# Fitting an antibody to the strands and loop of an FDX-ACB domain

How should an antibody grip a surface where charged and oily side chains sit side by side? Covering hydrophobic groups is usually favorable, but covering a charge strips away its water, a cost that a polar partner must repay. This site on the FDX-ACB domain of the phenylalanine--tRNA ligase beta subunit from Corynebacterium efficiens poses both problems: its strands mix aspartates with aromatic rings, and the adjoining loop carries an arginine.

All structures and binding effects described here are computed predictions, and none comes from an experiment.

Target sequence: SAFPALHQDIALVVDETVPAEQVRAVVEEGAGELVETVELFDVYRSEQLGEGKKSLAFSLLFRAPDRTLTDEEANVARLAAAELAKERLGAEMR

Starting antibody Fv: VH: EVQLVQSGAEVKKPGESLKISCKGSGYTFTDYFIGWVRQMPGKGLEWMGIINPKRDFSRYSPSFQGQVTISADKSITTAYLQWSSLKASDTAMYYCARYERRLPIKTVDLWGQGTLVTVSS VL: DIVMTQTPLSSPVTLGQPASISCRSSQSLQYTDDTYVLSWLQQRPGQPPRLLIYEASNRASGVPDRFSGSGAGTDFTLKISRVEAEDVGVYYCMQTLWEPSTFGGGTKVEIK

Computed backbone of the complex, before any changes:
């Protein structure tokens, strides 16, 4: 596409037992058609997160084939991804 | 050659500021996290914090939160450790360390040569 | 913080004899059934630390096969089958599963 991409990050706290790929897939689904890639770029565990929890950070790249996206369009998609992850996996956005 | 090269030794007085550097070369700098580790004279190793240079995002050990600032400038492939006001107790060797980016596991696979910081009246 | 406890503190060894270093963590370092996020580092006198072993048992590139790591859960061992003069230094275990990353107190290996 000749149109620029928009990058956004999302950080989700999930139970240790939830596989990272499952979270990635739900984020991709929830972000919808404008998302081009969803990539895991950080995983961390700490006592401060709570027992049995981990934090997963994903990079989202948004692009439309026929227009330049606004920051608002990308943010709506990112929040939709977080909402779906919460509903399906109990993920909490940080 | 893949390496982390740190800035040279420093002799400072209490109350002075300091920013030391860790330059990565021979690899894609933004693909790896950089950690900072303190070694007080004759003592073991203490983790201070970590930065993701791609996102310019730092996390700190609770023991060092508010005591130092970790930052990076990806355009010159360099990470920094900074104090606004040094204390004599900051006298130590400081290492930067590269975390391998094979998520979800991180392993420190490369160490800088160290920067000796001496803080005395 | 995850406490890493190393023993012994000092290990004087006759050249050519084995050395064994123990590391125990206050929490499990297990990521998966077979993966433990535990590294062993060597710090020769006057030098920075160097990775020897990662994921409890894998030798890093260029590390001689006289170094071996083993263990699971919270209990890990580094063995040097035949100590050489170049092996003098302090050895640390390090965990990177949890933040903060934490280190054992170190074990000094020296020649009798």
């Amino acid at each position: 596409s000749a149109f620029p991409a928009l990058h956004q990050d999302i950080a989700l706290v999930v139970d240790e037992t939830v596989p990272a790929e499952q979270v990635r897939a739900v984020v991709e689904e929830g972000a919808g058609e404008l998302v081009e890639t969803v990539e895991l770029f950080d995983v961390y565990r700490s006592e401060q997160l709570g027992e049995g929890k981990k934090s997963l950070a994903f990079s989202l790249l948004f692009r439309a084939p026929d227009r330049t996206l606004t920051d608002e369009e990308a943010n709506v998609a990112r929040l939709a991804a977080a909402e779906l992850a919460k509903e399906r996996l109990g993920a909490e956005m940080r | 050659e893949v390496q982390l090269v740190q800035s040279g030794a420093e002799v400072k007085k209490p109350g002075e500021s300091l920013k030391i550097s860790c330059k990565g070369s021979g690899y894609t700098f933004t693909d790896y996290f950089i950690g900072w580790v303190r070694q007080m004279p004759g003592k073991g190793l203490e983790w201070m914090g970590i930065i993701n240079p791609k996102r310019d995002f730092s996390r700190y050990s609770p023991s060092f939160q508010g005591q130092v600032t970790i930052s990076a400038d990806k355009s010159i492939t360099t990470a920094y450790l900074q104090w606004s006001s040094l204390k004599a107790s900051d006298t130590a060797m400081y290492y930067c360390a590269r975390y391998e980016r094979r998520l979800p596991i991180k392993t420190v696979d490369l160490w800088g040569q160290g920067t000796l910081v001496t803080v005395s009246s | 913080d995850i406490v890493m406890t190393q023993t012994p503190l000092s290990s004087p060894v006759t050249l050519g004899q084995p050395a064994s270093i123990s590391c125990r963590s206050s929490q499990s370092l297990q990521y998966t059934d077979d993966t433990y996020v535990l590294s062993w580092l060597q710090q020769r006198p006057g030098q920075p630390p160097r990775l020897l072993i990662y994921e409890a048992s894998n030798r890093a590139s260029g590390v001689p096969d006289r170094f071996s790591g083993s263990g699971a859960g919270t209990d890990f061992t580094l063995k040097i089958s035949r100590v050489e003069a170049e092996d003098v230094g302090v050895y640390y275990c390090m965990q990177t599963l949890w933040e903060p990353s934490t280190f054992g107190g170190g074990t000094k290996v020296e020649i009798k």

Antibody residues carry H: for the heavy chain or L: for the light chain, and target residues have no prefix. Numbering is sequential along each chain. Each variant is made from, and compared with, the parent sequence, meaning the best design so far.

At the start, the heavy chain covers the strand from Leu40 to Tyr44, with H:Arg59 and H:Lys106 pairing with Asp42 and H:Arg55 reaching Asp9. The light chain meets the stretch from Tyr44 to Glu47.

## Around Phe41, Asp42 and Tyr44

What happens when H:p.Arg59Met is combined with L:p.Trp98Ala? In CDR-H2, H:Arg59 forms a salt bridge with Asp42 and lies against Tyr44. In CDR-L3, L:Trp98 covers Arg45 and Ser46.

Result: The predicted effect is strongly negative, and no reliable binding pose emerges. Methionine cannot pair with a carboxylate and alanine offers little surface, so either loss could be responsible.

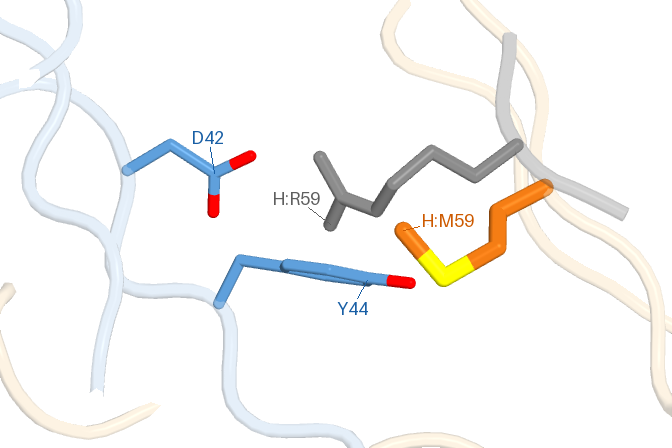
H:p.Arg59Met beside Asp42 and Tyr44, with the old side chain in gray, the new one in orange and target residues in blue. Each close-up shows one of several predicted models, with close polar atoms joined by dashes; some don't hold up in repeat predictions, and the text doesn't count them.

What does H:p.Asn52Met do at a CDR-H2 position where asparagine only grazes Phe41?

Result: Predicted binding is essentially unchanged, and the mutation is not kept. Methionine does settle against Phe41, but the added contact brings no evident benefit.

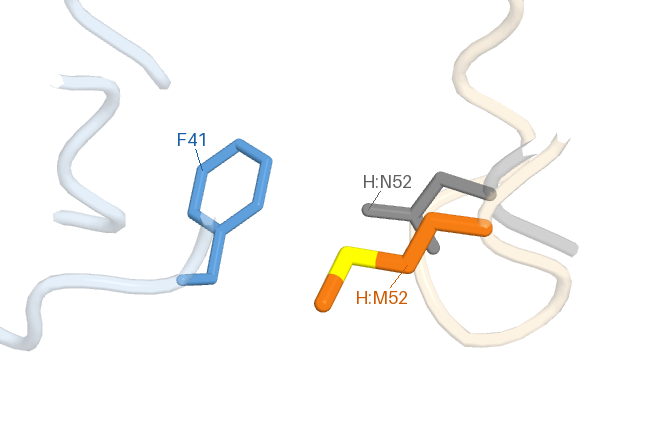
H:p.Asn52Met next to the target's Phe41.

How does H:p.Arg59Leu fare alongside L:p.Tyr31Phe? The arginine engages Asp42 and Tyr44, while L:Tyr31 in CDR-L1 rests on Arg45.

Result: This variant is predicted to bind far worse and cannot be placed with confidence. Phenylalanine keeps the ring whereas leucine removes a charge, making the lost salt bridge the likelier cause.

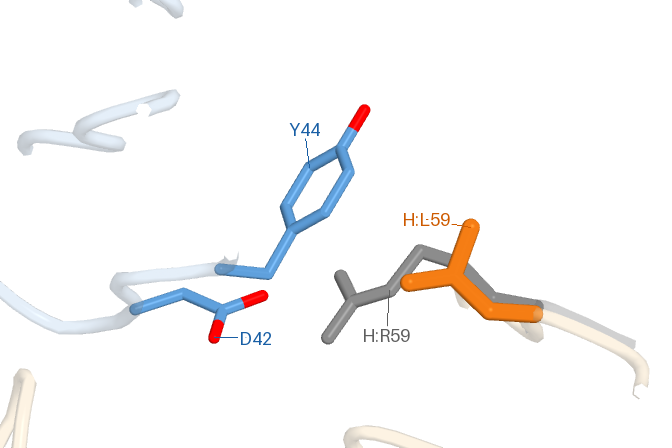
H:p.Arg59Leu overlaid on the parent pose, with Asp42 and Tyr44.

What follows from H:p.Arg55Ser with H:p.Leu103Tyr? H:Arg55 in CDR-H2 pairs with Asp9, touches Phe41 and hydrogen bonds to Ser59. H:Leu103 in CDR-H3 lies across Leu40, Phe41 and Asp42.

Result: The pair is expected to reduce affinity, and its pose is uncertain. Serine is neutral and probably too short to reach Asp9, while tyrosine may fit the strand less comfortably than leucine.

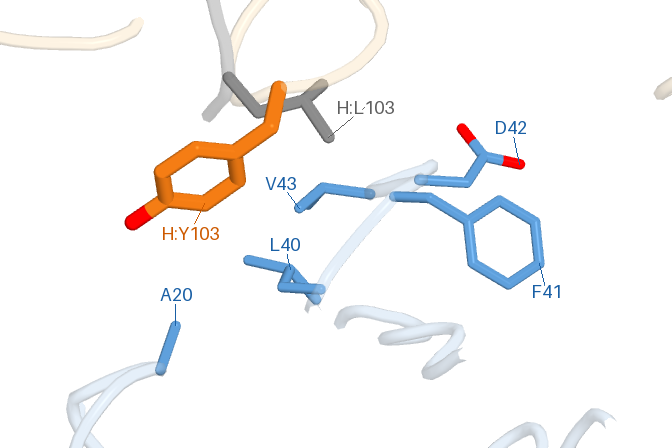
H:p.Leu103Tyr with Ala20 and the strand from Leu40 to Val43.

## The Arg45 loop and the neighboring aspartates

How does the interface respond to L:p.Leu97Gln plus L:p.Glu99Lys? Both sit in CDR-L3, where L:Leu97 contacts Arg45, and L:Glu99 leans on Tyr44 while its backbone hydrogen bonds to that of Arg45.

Result: These mutations are predicted to weaken binding greatly, leaving no well-defined complex. Lysine could in principle keep the backbone bond, so positive charge near Arg45 or lost hydrophobic packing seems a better explanation.

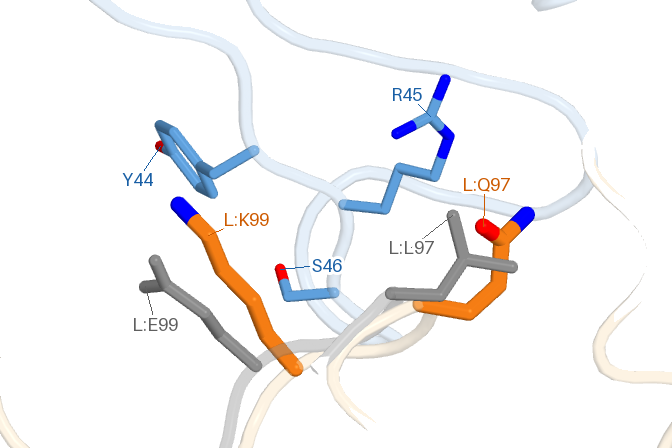
L:p.Leu97Gln and L:p.Glu99Lys superimposed on the parent pose, near Tyr44, Arg45 and Ser46.

What if H:p.Arg55Leu and H:p.Arg59Val replace the arginines that pair with Asp9 and Asp42?

Result: A large loss of affinity is expected, and the antibody's placement is unresolved. Hydrocarbon side chains cannot form salt bridges, so covering these aspartates probably becomes costly.

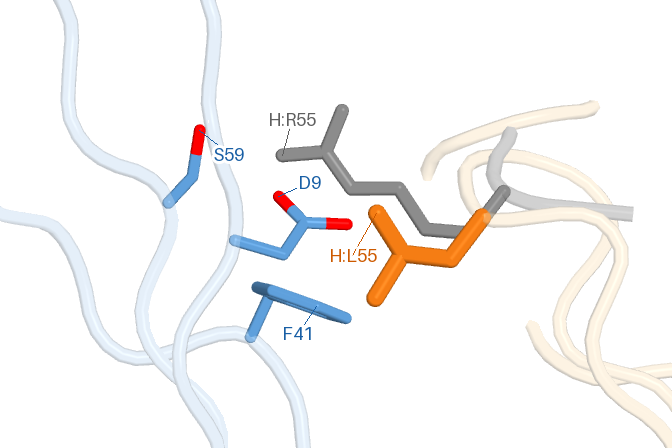
H:p.Arg55Leu placed on the parent pose, beside Asp9, Phe41 and Ser59.

What comes of H:p.Arg101His together with L:p.Leu97Tyr? H:Arg101 in CDR-H3 has no consistent target contact, while L:Leu97 sits against Arg45.

Result: The predicted effect is positive, and both mutations enter the parent sequence. L:Tyr97 keeps the packing against Arg45 and adds a hydrogen bond to it, while H:His101 merely brushes Phe41. Elsewhere, H:Arg55 gains contact with His7 but loses its bond to Ser59, and L:Tyr31 leaves Arg45. Tyrosine's ring and hydroxyl plausibly suit arginine's flat, polar end, although neither mutation is tested alone.

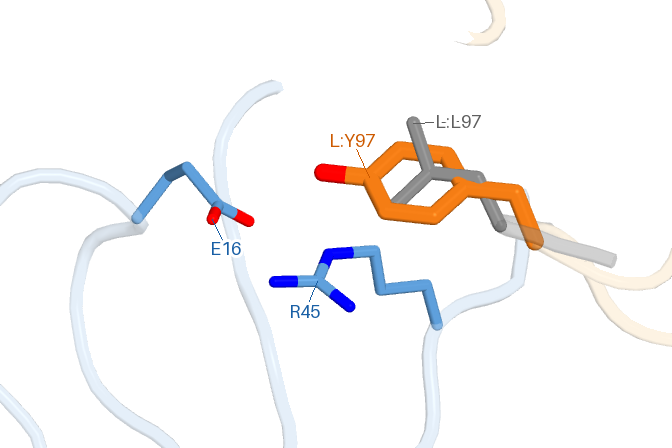
L:p.Leu97Tyr with the target's Glu16 and Arg45.

Where does H:p.Arg59Pro with L:p.Tyr97Glu lead? The outgoing arginine holds Asp42 and Tyr44, and the tyrosine both covers and hydrogen bonds to Arg45.

Result: The combination is expected to hurt badly, with no dependable pose. Glutamate might seem a natural partner for Arg45, but it gives up the ring. Proline also removes a salt bridge and may distort the backbone.

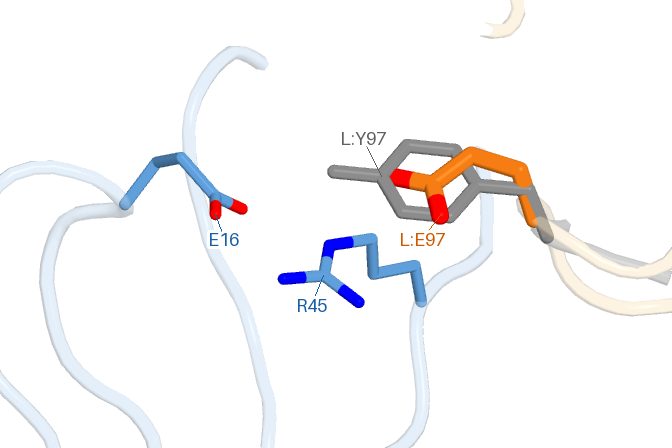
L:p.Tyr97Glu overlaid on the parent pose, near Glu16 and Arg45.

What about H:p.Arg59Ser and L:p.Trp98Leu, which replace the arginine on Asp42 and Tyr44 and the tryptophan on Arg45 and Ser46?

Result: The variant is predicted to bind worse, and in a different pose. H:Ser59 lightly touches His7, and L:Leu98 lands on Asn75. The move suggests that the replaced side chains help set the original orientation.

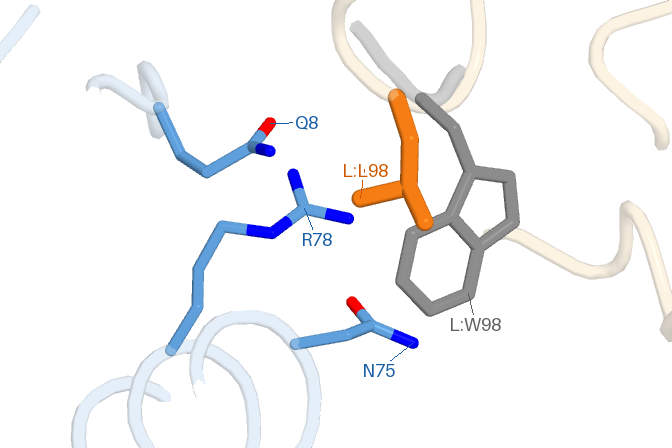
L:p.Trp98Leu with Gln8, Asn75 and Arg78, with the parent antibody laid onto the variant's pose.

## Across the strands, from Asp9 to Tyr44

How do H:p.Arg55Tyr and L:p.Tyr97Gln play out? In the parent sequence, H:Arg55 pairs with Asp9, hydrogen bonds to His7 and lies against His7 and Phe41. L:Tyr97 holds Arg45.

Result: Predicted binding is much weaker, despite several fresh contacts. H:Tyr55 meets His7, Phe41 and Ser59 and hydrogen bonds to Glu39, H:Phe57 reaches Phe41, and L:Tyr31 returns to Arg45. However, the Asp9 salt bridge is gone and L:Gln97 scarcely reaches Arg45. The additions apparently cannot make up for those losses.

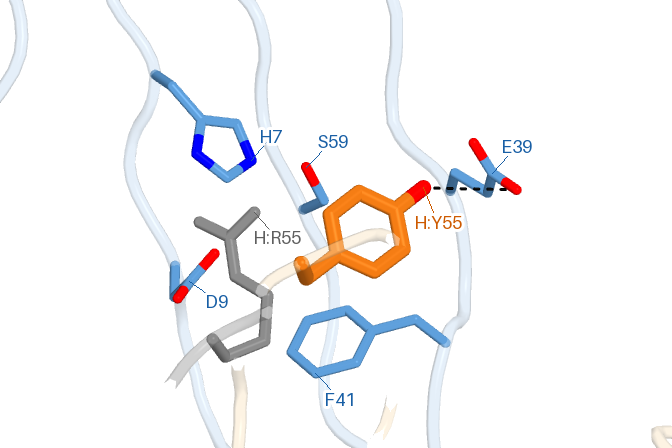
H:p.Arg55Tyr among His7, Asp9, Glu39, Phe41 and Ser59.

What is the effect of H:p.Phe33Asn with H:p.Asn52Leu? H:Phe33 in CDR-H1 presses against Asp42, and H:Asn52 skims Phe41.

Result: The pair is expected to reduce affinity sharply, and no convincing complex forms in the prediction. Since H:52 tolerates hydrophobic methionine, suspicion falls on the lost ring, though branched leucine could also fit poorly.

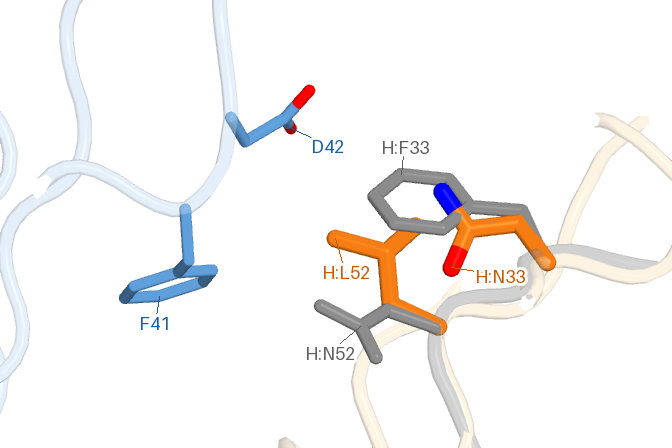
H:p.Phe33Asn and H:p.Asn52Leu superimposed on the parent pose, with Phe41 and Asp42.

What does H:p.Pro104Gly change in CDR-H3, where proline rests on Val43?

Result: The predicted effect is about neutral, so the parent sequence keeps proline. Glycine hardly contacts Val43, and neighboring H:Leu103 comes away from Leu40, Phe41 and Asp42. This packing may therefore contribute little overall.

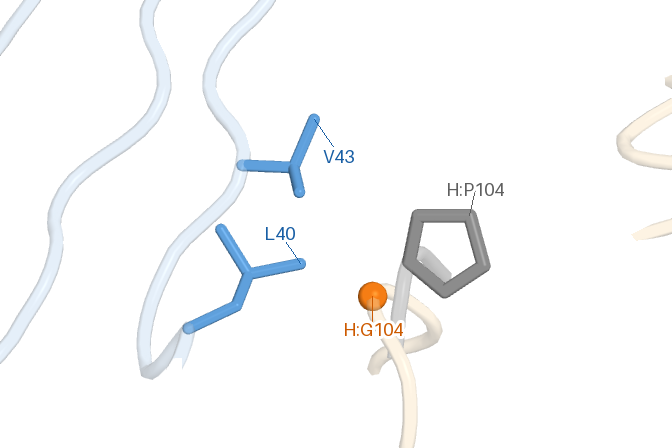
H:p.Pro104Gly near Leu40 and Val43.

What happens with a pair of tyrosines, H:p.Arg59Tyr and L:p.Glu99Tyr? Both outgoing residues touch Tyr44. The arginine also pairs with Asp42, and the glutamate bonds to Arg45 backbone to backbone.

Result: This variant is predicted to bind far worse, without a trustworthy pose. Tyrosine cannot supply the charge facing Asp42, and the new rings may crowd Tyr44.

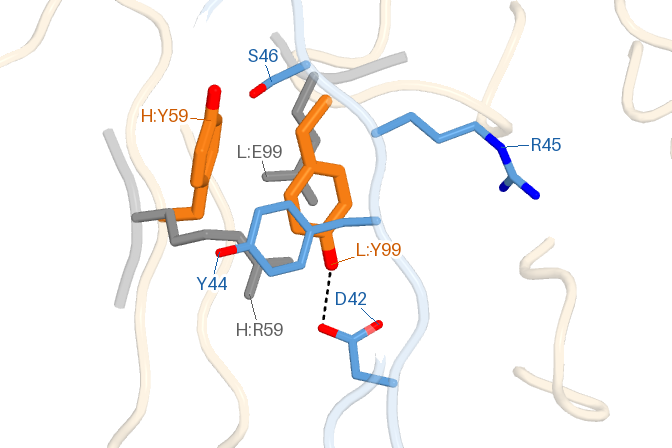
H:p.Arg59Tyr and L:p.Glu99Tyr with Asp42, Tyr44, Arg45 and Ser46.

## Where the strands meet the loop and helices

How does H:p.Arg59Leu behave when paired with L:p.Trp98Tyr? The arginine's partners are Asp42 and Tyr44, and the tryptophan's are Arg45 and Ser46.

Result: The mutations are predicted to weaken binding severely, and the geometry is uncertain. Because L:98 stays aromatic, the missing arginine is the more plausible cause.

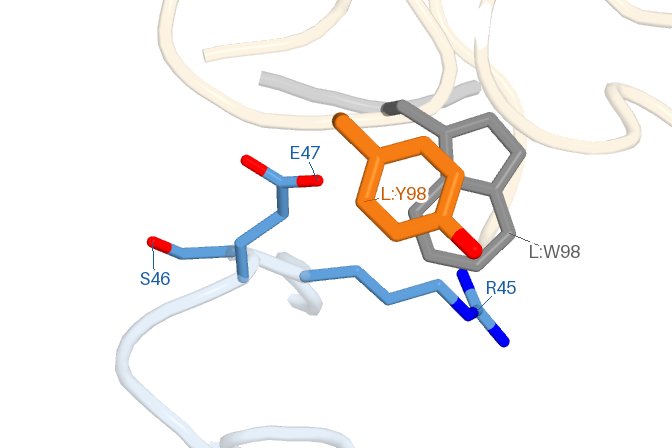
L:p.Trp98Tyr alongside Arg45, Ser46 and Glu47.

Does the kind of positive side chain matter in H:p.Arg55Lys? The arginine forms a salt bridge with Asp9, hydrogen bonds to His7 and touches Phe41.

Result: Lysine is expected to enhance affinity and joins the parent sequence. It preserves those interactions, packs against Asp9 and restores the hydrogen bond to Ser59. This gain belongs to a single mutation, perhaps because lysine's compact charged tip fits among these polar partners better than arginine's broad one.

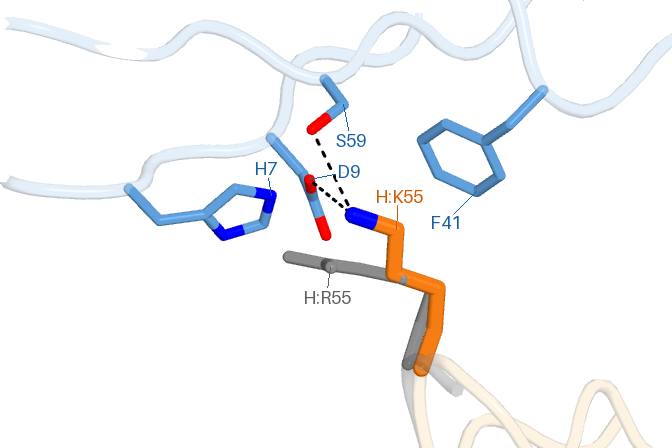
H:p.Arg55Lys amid His7, Asp9, Phe41 and Ser59.

What do H:p.Pro104Leu and L:p.Trp98Phe do together? The proline contacts Val43, and the tryptophan lies over Arg45 and Ser46.

Result: They are predicted to strengthen binding, and both are kept. H:Leu104 spans Val43 and the helix residue Ala20, and its backbone hydrogen bonds to Arg45. L:Phe98 retains the loop contacts, and L:Gln27 gains a hydrogen bond to Glu47. Meanwhile, H:Leu103 releases Leu40 and Phe41, and H:Lys55 loses its packing against Asp9 but keeps the salt bridge. Leucine's longer reach may explain the gain, though phenylalanine could share the credit.

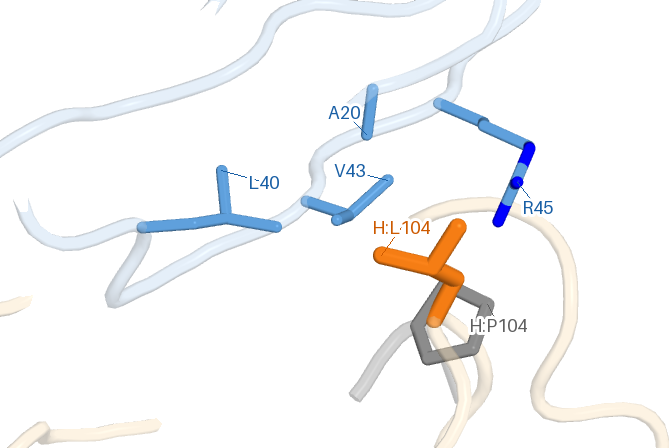
H:p.Pro104Leu with Ala20, Leu40, Val43 and Arg45.

## The whole interface

The best design overall carries H:p.Arg55Lys, H:p.Arg101His, H:p.Pro104Leu, L:p.Leu97Tyr and L:p.Trp98Phe. It is predicted to bind far better than the starting antibody, with a confidently modelled interface.

Final sequence: VH: EVQLVQSGAEVKKPGESLKISCKGSGYTFTDYFIGWVRQMPGKGLEWMGIINPKKDFSRYSPSFQGQVTISADKSITTAYLQWSSLKASDTAMYYCARYEHRLLIKTVDLWGQGTLVTVSS VL: DIVMTQTPLSSPVTLGQPASISCRSSQSLQYTDDTYVLSWLQQRPGQPPRLLIYEASNRASGVPDRFSGSGAGTDFTLKISRVEAEDVGVYYCMQTYFEPSTFGGGTKVEIK

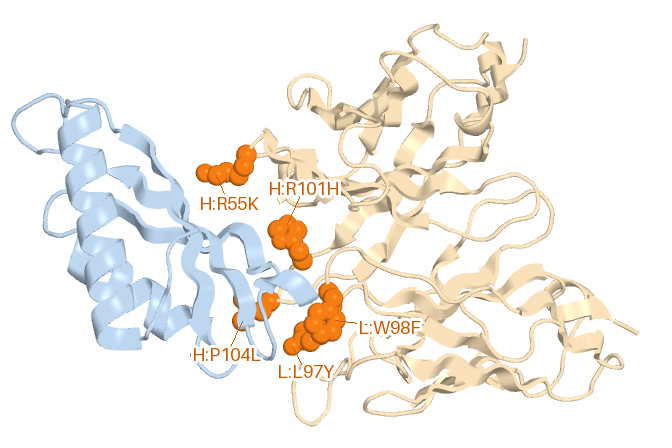
The final complex, with the target in pale blue, the antibody in pale orange and side chains that differ from the start as orange spheres.

The predictions favor positive charges opposite the strand aspartates. Asp9 is best served by lysine at H:55, with arginine next. Asp42 is held by H:Arg59 and H:Lys106, with the ring of H:Phe33 alongside. Every variant lacking H:Arg59 is predicted to bind worse, although each carries a second mutation, and H:Lys106 is never varied.

At the Arg45 loop, the favored design has tyrosine at L:97 for packing and hydrogen bonding, an aromatic ring at L:98, and the original L:Glu99 against Tyr44. Leucine at H:104 supplies a hydrophobic link between Val43 and Ala20. These preferences come from paired mutations, so they are less certain individually.

The predictions argue against neutral replacements at H:55 or H:59, against removing the rings at H:33, L:97 or L:98, and more tentatively against lysine or tyrosine at L:99. Extra packing on Phe41 alone offers little. They favor keeping the aspartates paired with positive charges, then refining the fit around Val43 and Arg45.